# Refining a minibinder against NusG

The target is transcription termination/antitermination protein NusG from Eubacteriales.

Target sequence: MKKEKWYALFVESNKEKKVKQLLEKTMAQDYKIIIPTRELKERKNGKWYHKKRKLFPGYVLIKGYIDTQAYHDIKNTPGIVEVLKTNEELLTIDEKELEVLKLLIDNKDNNIGVSKLYKEDDTIQIIEGPLKGLEGYIVHVNHRKGRAKVKINFMNDERIVELGVEIVEKIQSQT

Starting binder: MSDLQERIISLFDQMAAYRSGEDDDQDAYERAMSEASEALKEVDSEEFFEELFARFGPNGMFGALLRYNFKHYLERAAQ

Computed backbone of the complex, before any changes:
């Protein structure tokens, strides 16, 4: 039985969507090709706006069984720089990395939404959103920007990603 | 070191700062990626590619970007 795995494709700058479209036309329908995003909150003119940004700029993720023919088809797709490798073998997203990514990304639109958190003194509690249950990965919260720095491993590389948060404080009733 | 080489190192340093979380400007990071890719097409020094690999490679995006551009450099030099 063939095992499907997740791989990272490094692509030319700003070619992520084009590569995804080309792969969808070339590859069989049983491959899943995604460009993960996350929402960041930005403040303009006194109002908060949500902005979707690529989670891993320069990467397209593909799930499937990659045999010699599939590899050839991918490698020859315009805009592909490299199918990531280690020691001449294709580098897969390992199960530990994948477990975290699945909790964060594997929603309907491959997007990480804004999490709501409650801060009381020096403690942080995630009330709602993709960071719930992943509080241990948060290394810093920037209250003014509404962002959390989250330490993750991705393709054998430890990195910081910023995810959107909404900080909820005690509501003092106004009558 | 040439102005081109100094610019490329500065762009790589900028990208590295974003990945470590020291810099949080994603638009600047993506611009730096694009500019580095274009600037690398103009490099005509194998020694400079070796320096870039030693400093920023071989792993991940930086390694992949350098391998891709070094291959094209070798193709140009063979003409």
């Amino acid at each position: 039985m063939k095992k499907e795995k997740w791989y990272a494709l490094f692509v030319e700058s700003n070619k992520e969507k084009k590569v995804k479209q080309l792969l969808e036309k070339t590859m069989a329908q049983d491959y899943k090709i995604i460009i993960p995003t996350r929402e960041l909150k930005e403040r303009k003119n006194g109002k908060w706006y949500h902005k979707k940004r690529k989670l891993f700029p320069g990467y397209v993720l593909i799930k499937g069984y990659i045999d010699t023919q599939a590899y050839h088809d991918i490698k020859n797709t315009p805009g592909i720089v490299e199918v990531l490798k280690t020691n001449e073998e294709l580098l897969t997203i390992d199960e530990k990395e994948l477990e975290v990514l699945k909790l964060l990304i594997d929603n309907k639109d491959n997007n990480i939404g804004v999490s709501k958190l409650y801060k009381e003194d020096d403690t942080i509690q995630i009330i709602e959103g993709p960071l719930k249950g992943l509080e241990g990965y948060i290394v810093h919260v920037n209250h003014r920007k509404g962002r959390a720095k989250v330490k993750i491993n991705f393709m054998n590389d430890e990195r910081i990603v910023e995810l959107g948060v909404e900080i909820v404080e005690k509501i003092q009733s106004q009558t | 070191m040439s102005d081109l080489q100094e610019r490329i190192i500065s762009l790589f340093d900028q990208m590295a700062a974003y990945r470590s979380g020291e810099d949080d400007d994603q638009d600047a990071y993506e611009r730096a990626m694009s500019e580095a890719s274009e600037a690398l097409k103009e490099v005509d020094s194998e020694e400079f590619f070796e320096e870039l690999f030693a400093r920023f490679g071989p792993n991940g995006m930086f390694g992949a970007l350098l391998r891709y551009n070094f291959k094209h450099y070798l193709e140009r030099a063979a003409q």

All structures and outcomes here come from computational prediction of the interface, not from measurement.

## D24T/S34A/G60Q

Binder loop residue D24 forms a salt bridge with target K145 but sits near the target's like-charged E162. Binder S34 and G60 only graze NusG.

As a result of these mutations, predicted affinity is gained, and this design becomes the baseline. T24 packs against E162, while A34 and Q60 remain marginal. Relieved repulsion may help, though no mutation is tested alone.

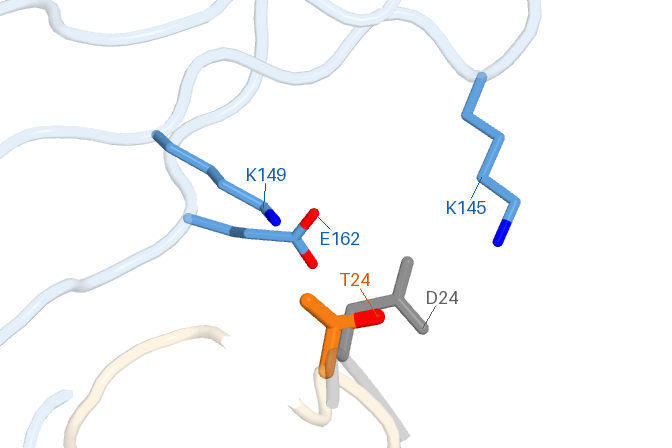
D24T (old side chain gray, new orange) with target K145, K149 and E162 (blue). Each close-up shows one of several predicted models, with close polar atoms joined by dashes; the description keeps to bonds found in a majority of the models.

## R19K/Y29F/M61L

Binder R19 pairs with target D157, Y29 rests on target P57, and M61 on target F10 and Y59.

This variant is predicted to be affinity-lowering. All these contacts persist, leaving the loss unexplained.

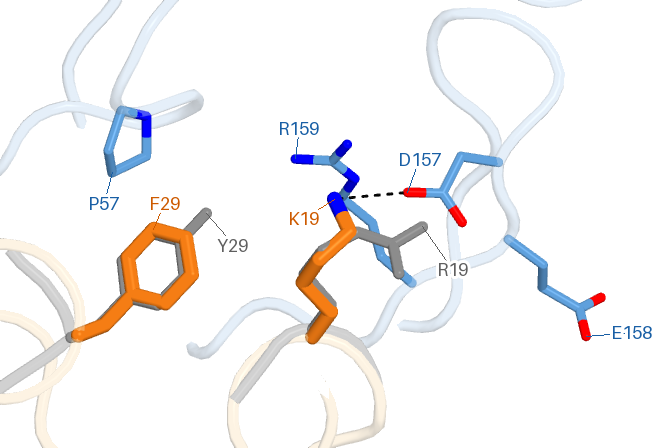
R19K/Y29F with target P57, D157 and R159.

## Y29F/A64S/R67E

Binder Y29 touches target P57, A64 meets target F10 and E82, and R67 salt-bridges to that glutamate.

I'd call this design about neutral for predicted binding, so the baseline stays. F29 and S64 keep their packing, while E67 faces a like charge, suggesting the bridge is dispensable.

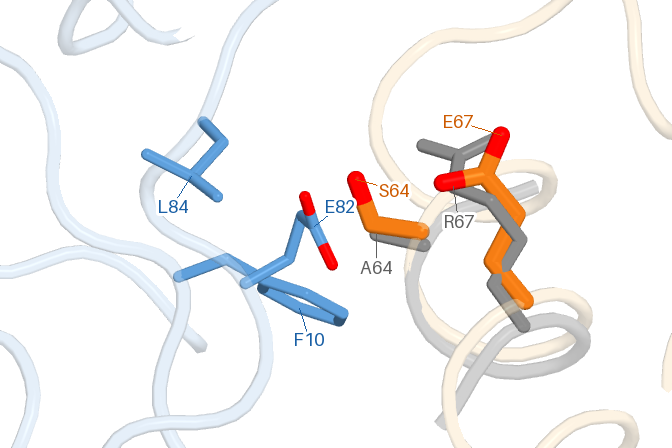
A64S/R67E with target F10, E82 and L84.

## Y29R/E30H/R67L

Binder Y29 and E30 lie against target P57. E30 also bonds to target S13 and K54, and R67 to target E82.

In modelled binding, these mutations make the binder far inferior to the baseline. No reliable pose emerges. Removing an acid and adding arginine near the positive K54 may be responsible.

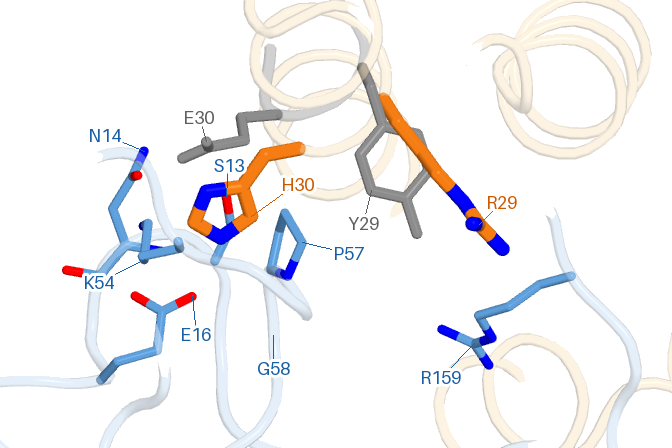
Y29R/E30H, laid onto the baseline pose, with target S13, K54 and P57.

## Y18M/M61V/Y68F

Binder Y18 brushes target R38 and I160, M61 covers target F10 and Y59, and Y68 contacts target V81 and hydrogen-bonds to E12.

Much predicted affinity is lost, and the binder's placement is uncertain. Short, branched valine may fail to cover the aromatic rings that methionine reaches.

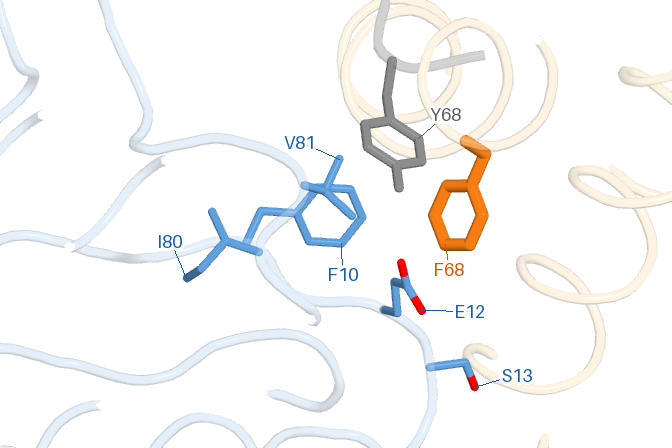
Y68F, laid onto the baseline pose, with target E12 and V81.

## M33K/Q60H/A64Y

Binder M33 and A64 both touch target F10, while Q60 skims target L84 and L91.

The prediction marks this variant as strongly affinity-lowering. Without a dependable pose, I can only suspect a buried charge at 33 or crowding at 64.

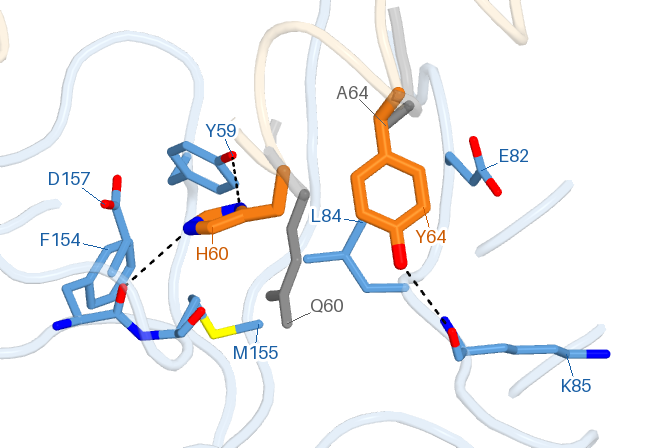
Q60H/A64Y with target Y59, E82 and L84.

## R19A/D27S/E30V

Binder R19, D27 and E30 form salt bridges with target D157, R53 and K54, respectively.

I'd call this design a heavy loser for predicted binding. It finds no convincing placement, perhaps because all three charge pairs disappear together.

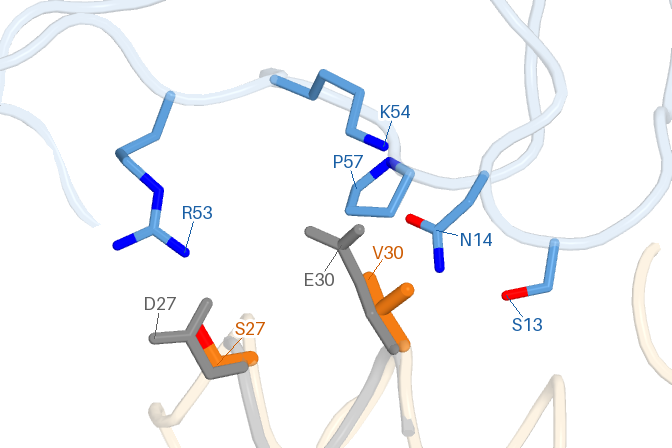
D27S/E30V, laid onto the baseline pose, with target R53, K54 and P57.

## D27Y/M33G/Y68F

Binder D27 pairs with target R53, M33 meets target F10, and Y68 contacts target E12 and V81.

Computed binding is far inferior to the baseline's. The R53 bridge, M33 packing and E12 hydrogen bond vanish, although binder Q60 gains contact with target L84. Glycine may also destabilize helix 2.

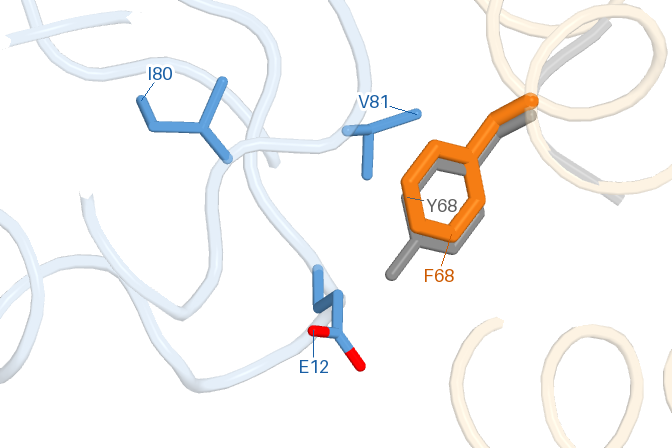
Y68F with target E12, I80 and V81.

## T24A/R67N

Binder T24 leans on target E162, and R67 pairs with target E82.

With these mutations, predicted affinity is lost. N67 hardly reaches E82, and the pose shifts: A24 contacts target K149 and I160, while binder G21 and Q26 lose hydrogen bonds to target K149 and K54. The rearrangement may cost more than it returns.

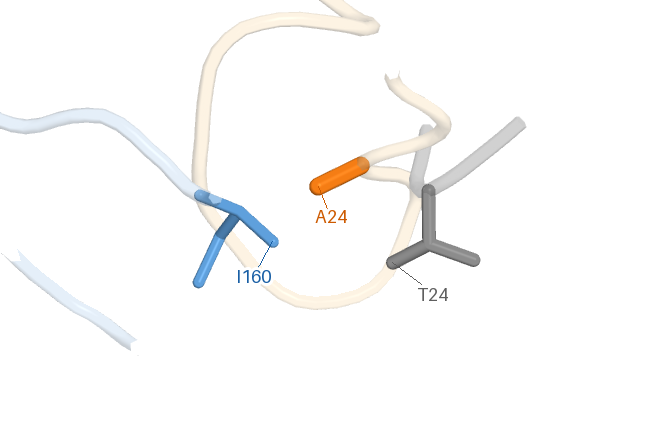
T24A with target I160, the old binder laid onto the new pose.

## A64G/Y68I

Binder A64 sits against target F10 and E82, and Y68 against target E12 and V81.

This variant is predicted to be roughly affinity-preserving, and is not adopted. G64 loses most contact, while I68 keeps only V81. Hydrophobic packing seems to matter more at 68 than the hydrogen bond.

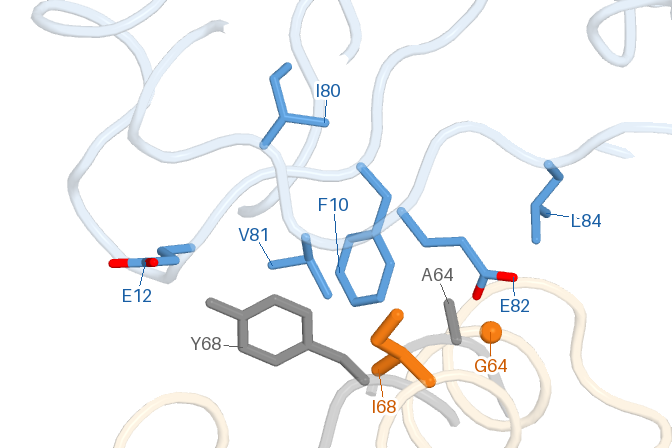
A64G/Y68I with target F10, E12, V81 and E82.

## R19L/E30W/Y68K

Binder R19 and E30 pair with target D157 and K54, while Y68 covers target V81.

I'd expect this design to be a major loser for binding. Its pose is unresolved. Tryptophan cannot replace a salt bridge, and lysine probably suits V81 poorly.

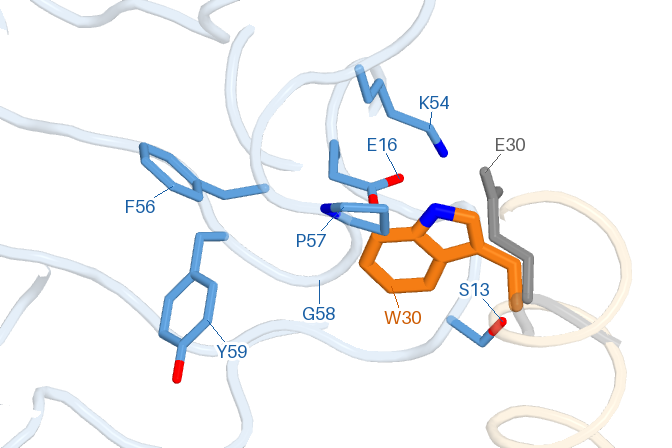
E30W, laid onto the baseline pose, with target S13, K54 and P57.

## Q26H/M33Y/L65V

Binder Q26 hydrogen-bonds to target R38 and the K54 backbone. Binder M33 and L65 press on target F10.

In predicted binding, this design falls far below the baseline. H26 keeps R38 but loses K54, Y33 turns to target V11 and S13, and V65 leaves F10. Binder R19 also loses its backbone hydrogen bond with target I160. Uncovering F10 and breaking backbone bonds plausibly both hurt.

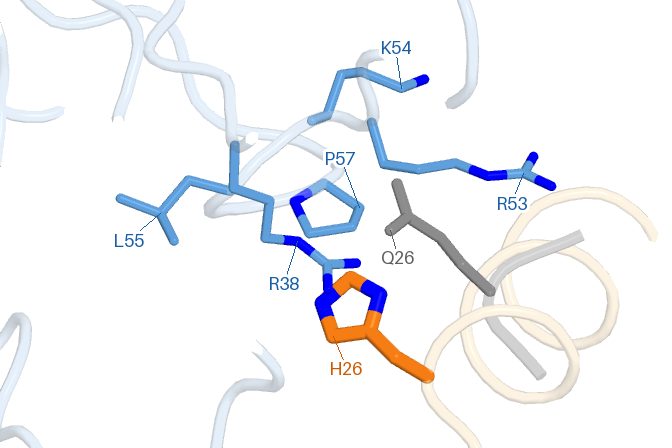
Q26H with target R38, K54 and P57.

## Y29H/P58N

Binder Y29 rests on target P57, while binder loop residue P58 has no lasting partner.

Predicted affinity is gained, making this the new baseline. H29 still meets P57 and N58 stays unengaged, so the contacts do not explain the gain.

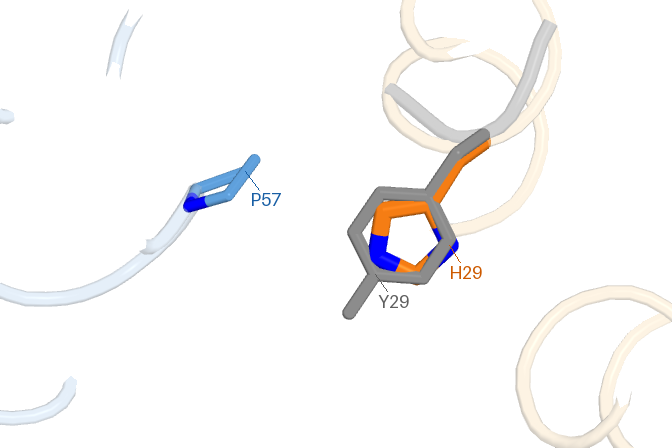
Y29H with target P57.

## S20N/G21S/N59F

Binder S20 grazes target I160, the G21 backbone hydrogen-bonds to target K149, and binder N59 to target D157.

This variant is modelled as sharply affinity-lowering. Both bonds disappear, along with binder R19's backbone bond to I160. The loop may need glycine's flexibility, and phenylalanine cannot replace asparagine's hydrogen bond.

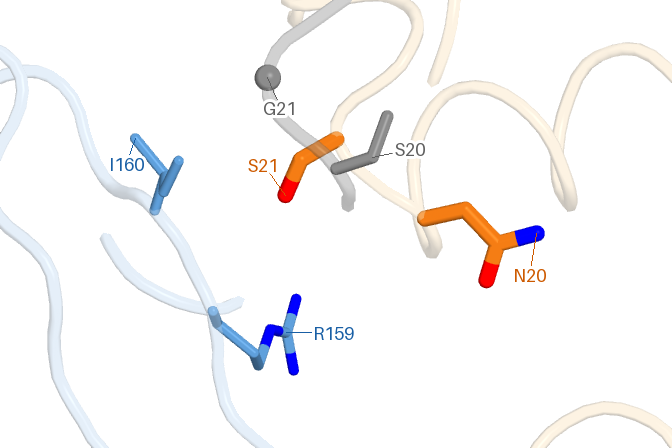
S20N/G21S with target R159 and I160.

## M33I/Q60V/R67F

In this baseline, binder M33 touches target P57, Q60 meets target L91, and R67 pairs with target E82.

I'd call this a big loser for computed binding. V60 packs against target L84, but I33 and F67 scarcely reach their partners. Isoleucine and valine, being β-branched, may also fit these helices poorly.

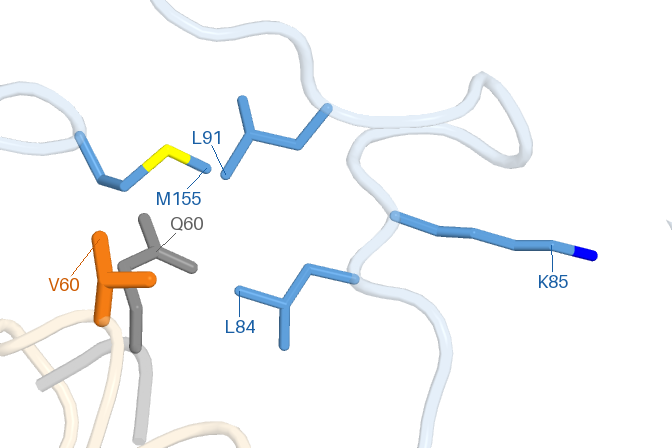
Q60V with target L84 and L91.

## R19L/G63A/H72K

Binder R19 salt-bridges to target D157 and bonds backbone to backbone with target I160. Binder G63 and H72 make no stable contact.

These mutations are expected to make binding superior to the baseline's, and all are carried forward. L19 keeps the backbone bond without the bridge. Binder Q60 now packs and hydrogen-bonds with D157, and R67 reaches the target's K85 backbone. A63 and K72 remain unengaged, though alanine may steady helix 4.

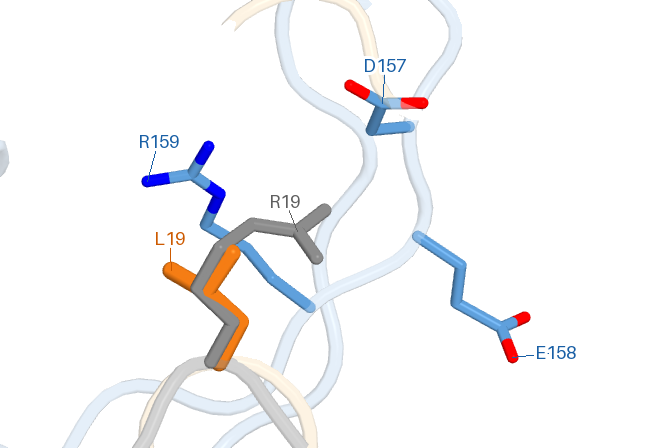
R19L with target D157, E158 and R159.

## L19A/D27Y/M61S

Binder L19 holds the target's I160 backbone, D27 pairs with target R53, and M61 covers target F10 and Y59.

As a result of these changes, predicted affinity drops steeply. A19 keeps its bond, but Y27 loses R53. S61 hydrogen-bonds to target Y59 and R159, probably a poor substitute for hydrophobic packing.

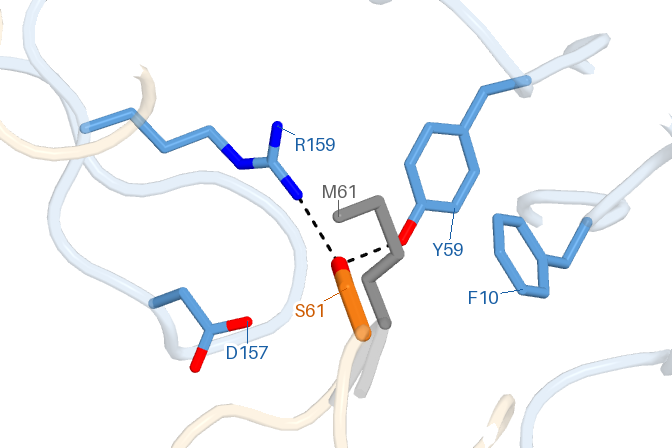
M61S with target F10, Y59 and R159.

## L19E/R67K/Y68R

Binder L19 bonds to target I160, R67 engages target E82 and K85, and Y68 rests on target V81.

The computation labels this variant affinity-lowering. E19 and R68 gain salt bridges to target R159 and E12, but K67 disengages and binder Q60 stops packing against target D157. The new charge pairs may not repay the cost of shedding water.

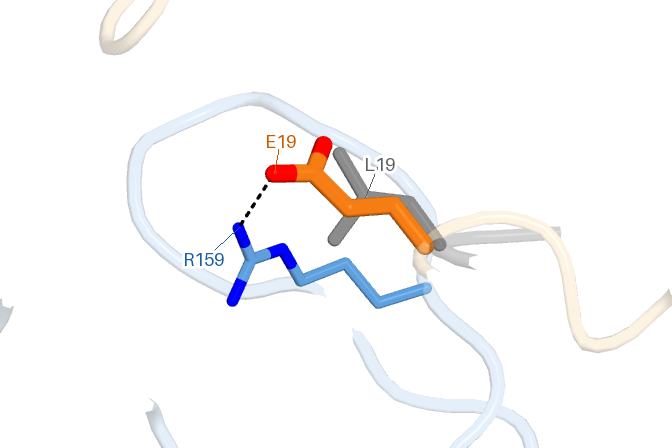
L19E with target R159.

## What NusG wants from a binder

The best design combines D24T/S34A/G60Q, Y29H/P58N and R19L/G63A/H72K. It is predicted to bind far better than the start, with a confidently modelled interface.

Final binder: MSDLQERIISLFDQMAAYLSGEDTDQDAHERAMAEASEALKEVDSEEFFEELFARFGNNQMFAALLRYNFKKYLERAAQ

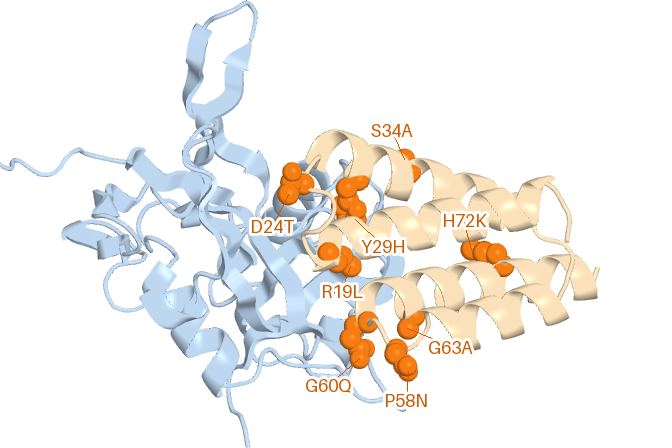
The final complex, with the target pale blue, the binder pale orange and mutated side chains as orange spheres.

Because mutations come in groups, single-position lessons are inferences. The predictions favor hydrophobic coverage of target F10, Y59 and V81 by binder M33, M61, L65 and a tyrosine or isoleucine at 68, with a small residue at 64. On helix 2, they favor acidic D27 and E30 opposite target R53 and K54, Q26 for hydrogen bonding, and a ring such as H29 against target P57.

They also favor backbone bonds from binder 19 and G21 to target I160 and K149, neutral T24 beside target E162, and polar binder N59 and Q60 at target D157. Arginine is unnecessary at 19 and a reasonable, though not essential, choice at 67. The predictions discourage replacing either methionine, removing those helix 2 acids, or counting on extra salt bridges to improve binding.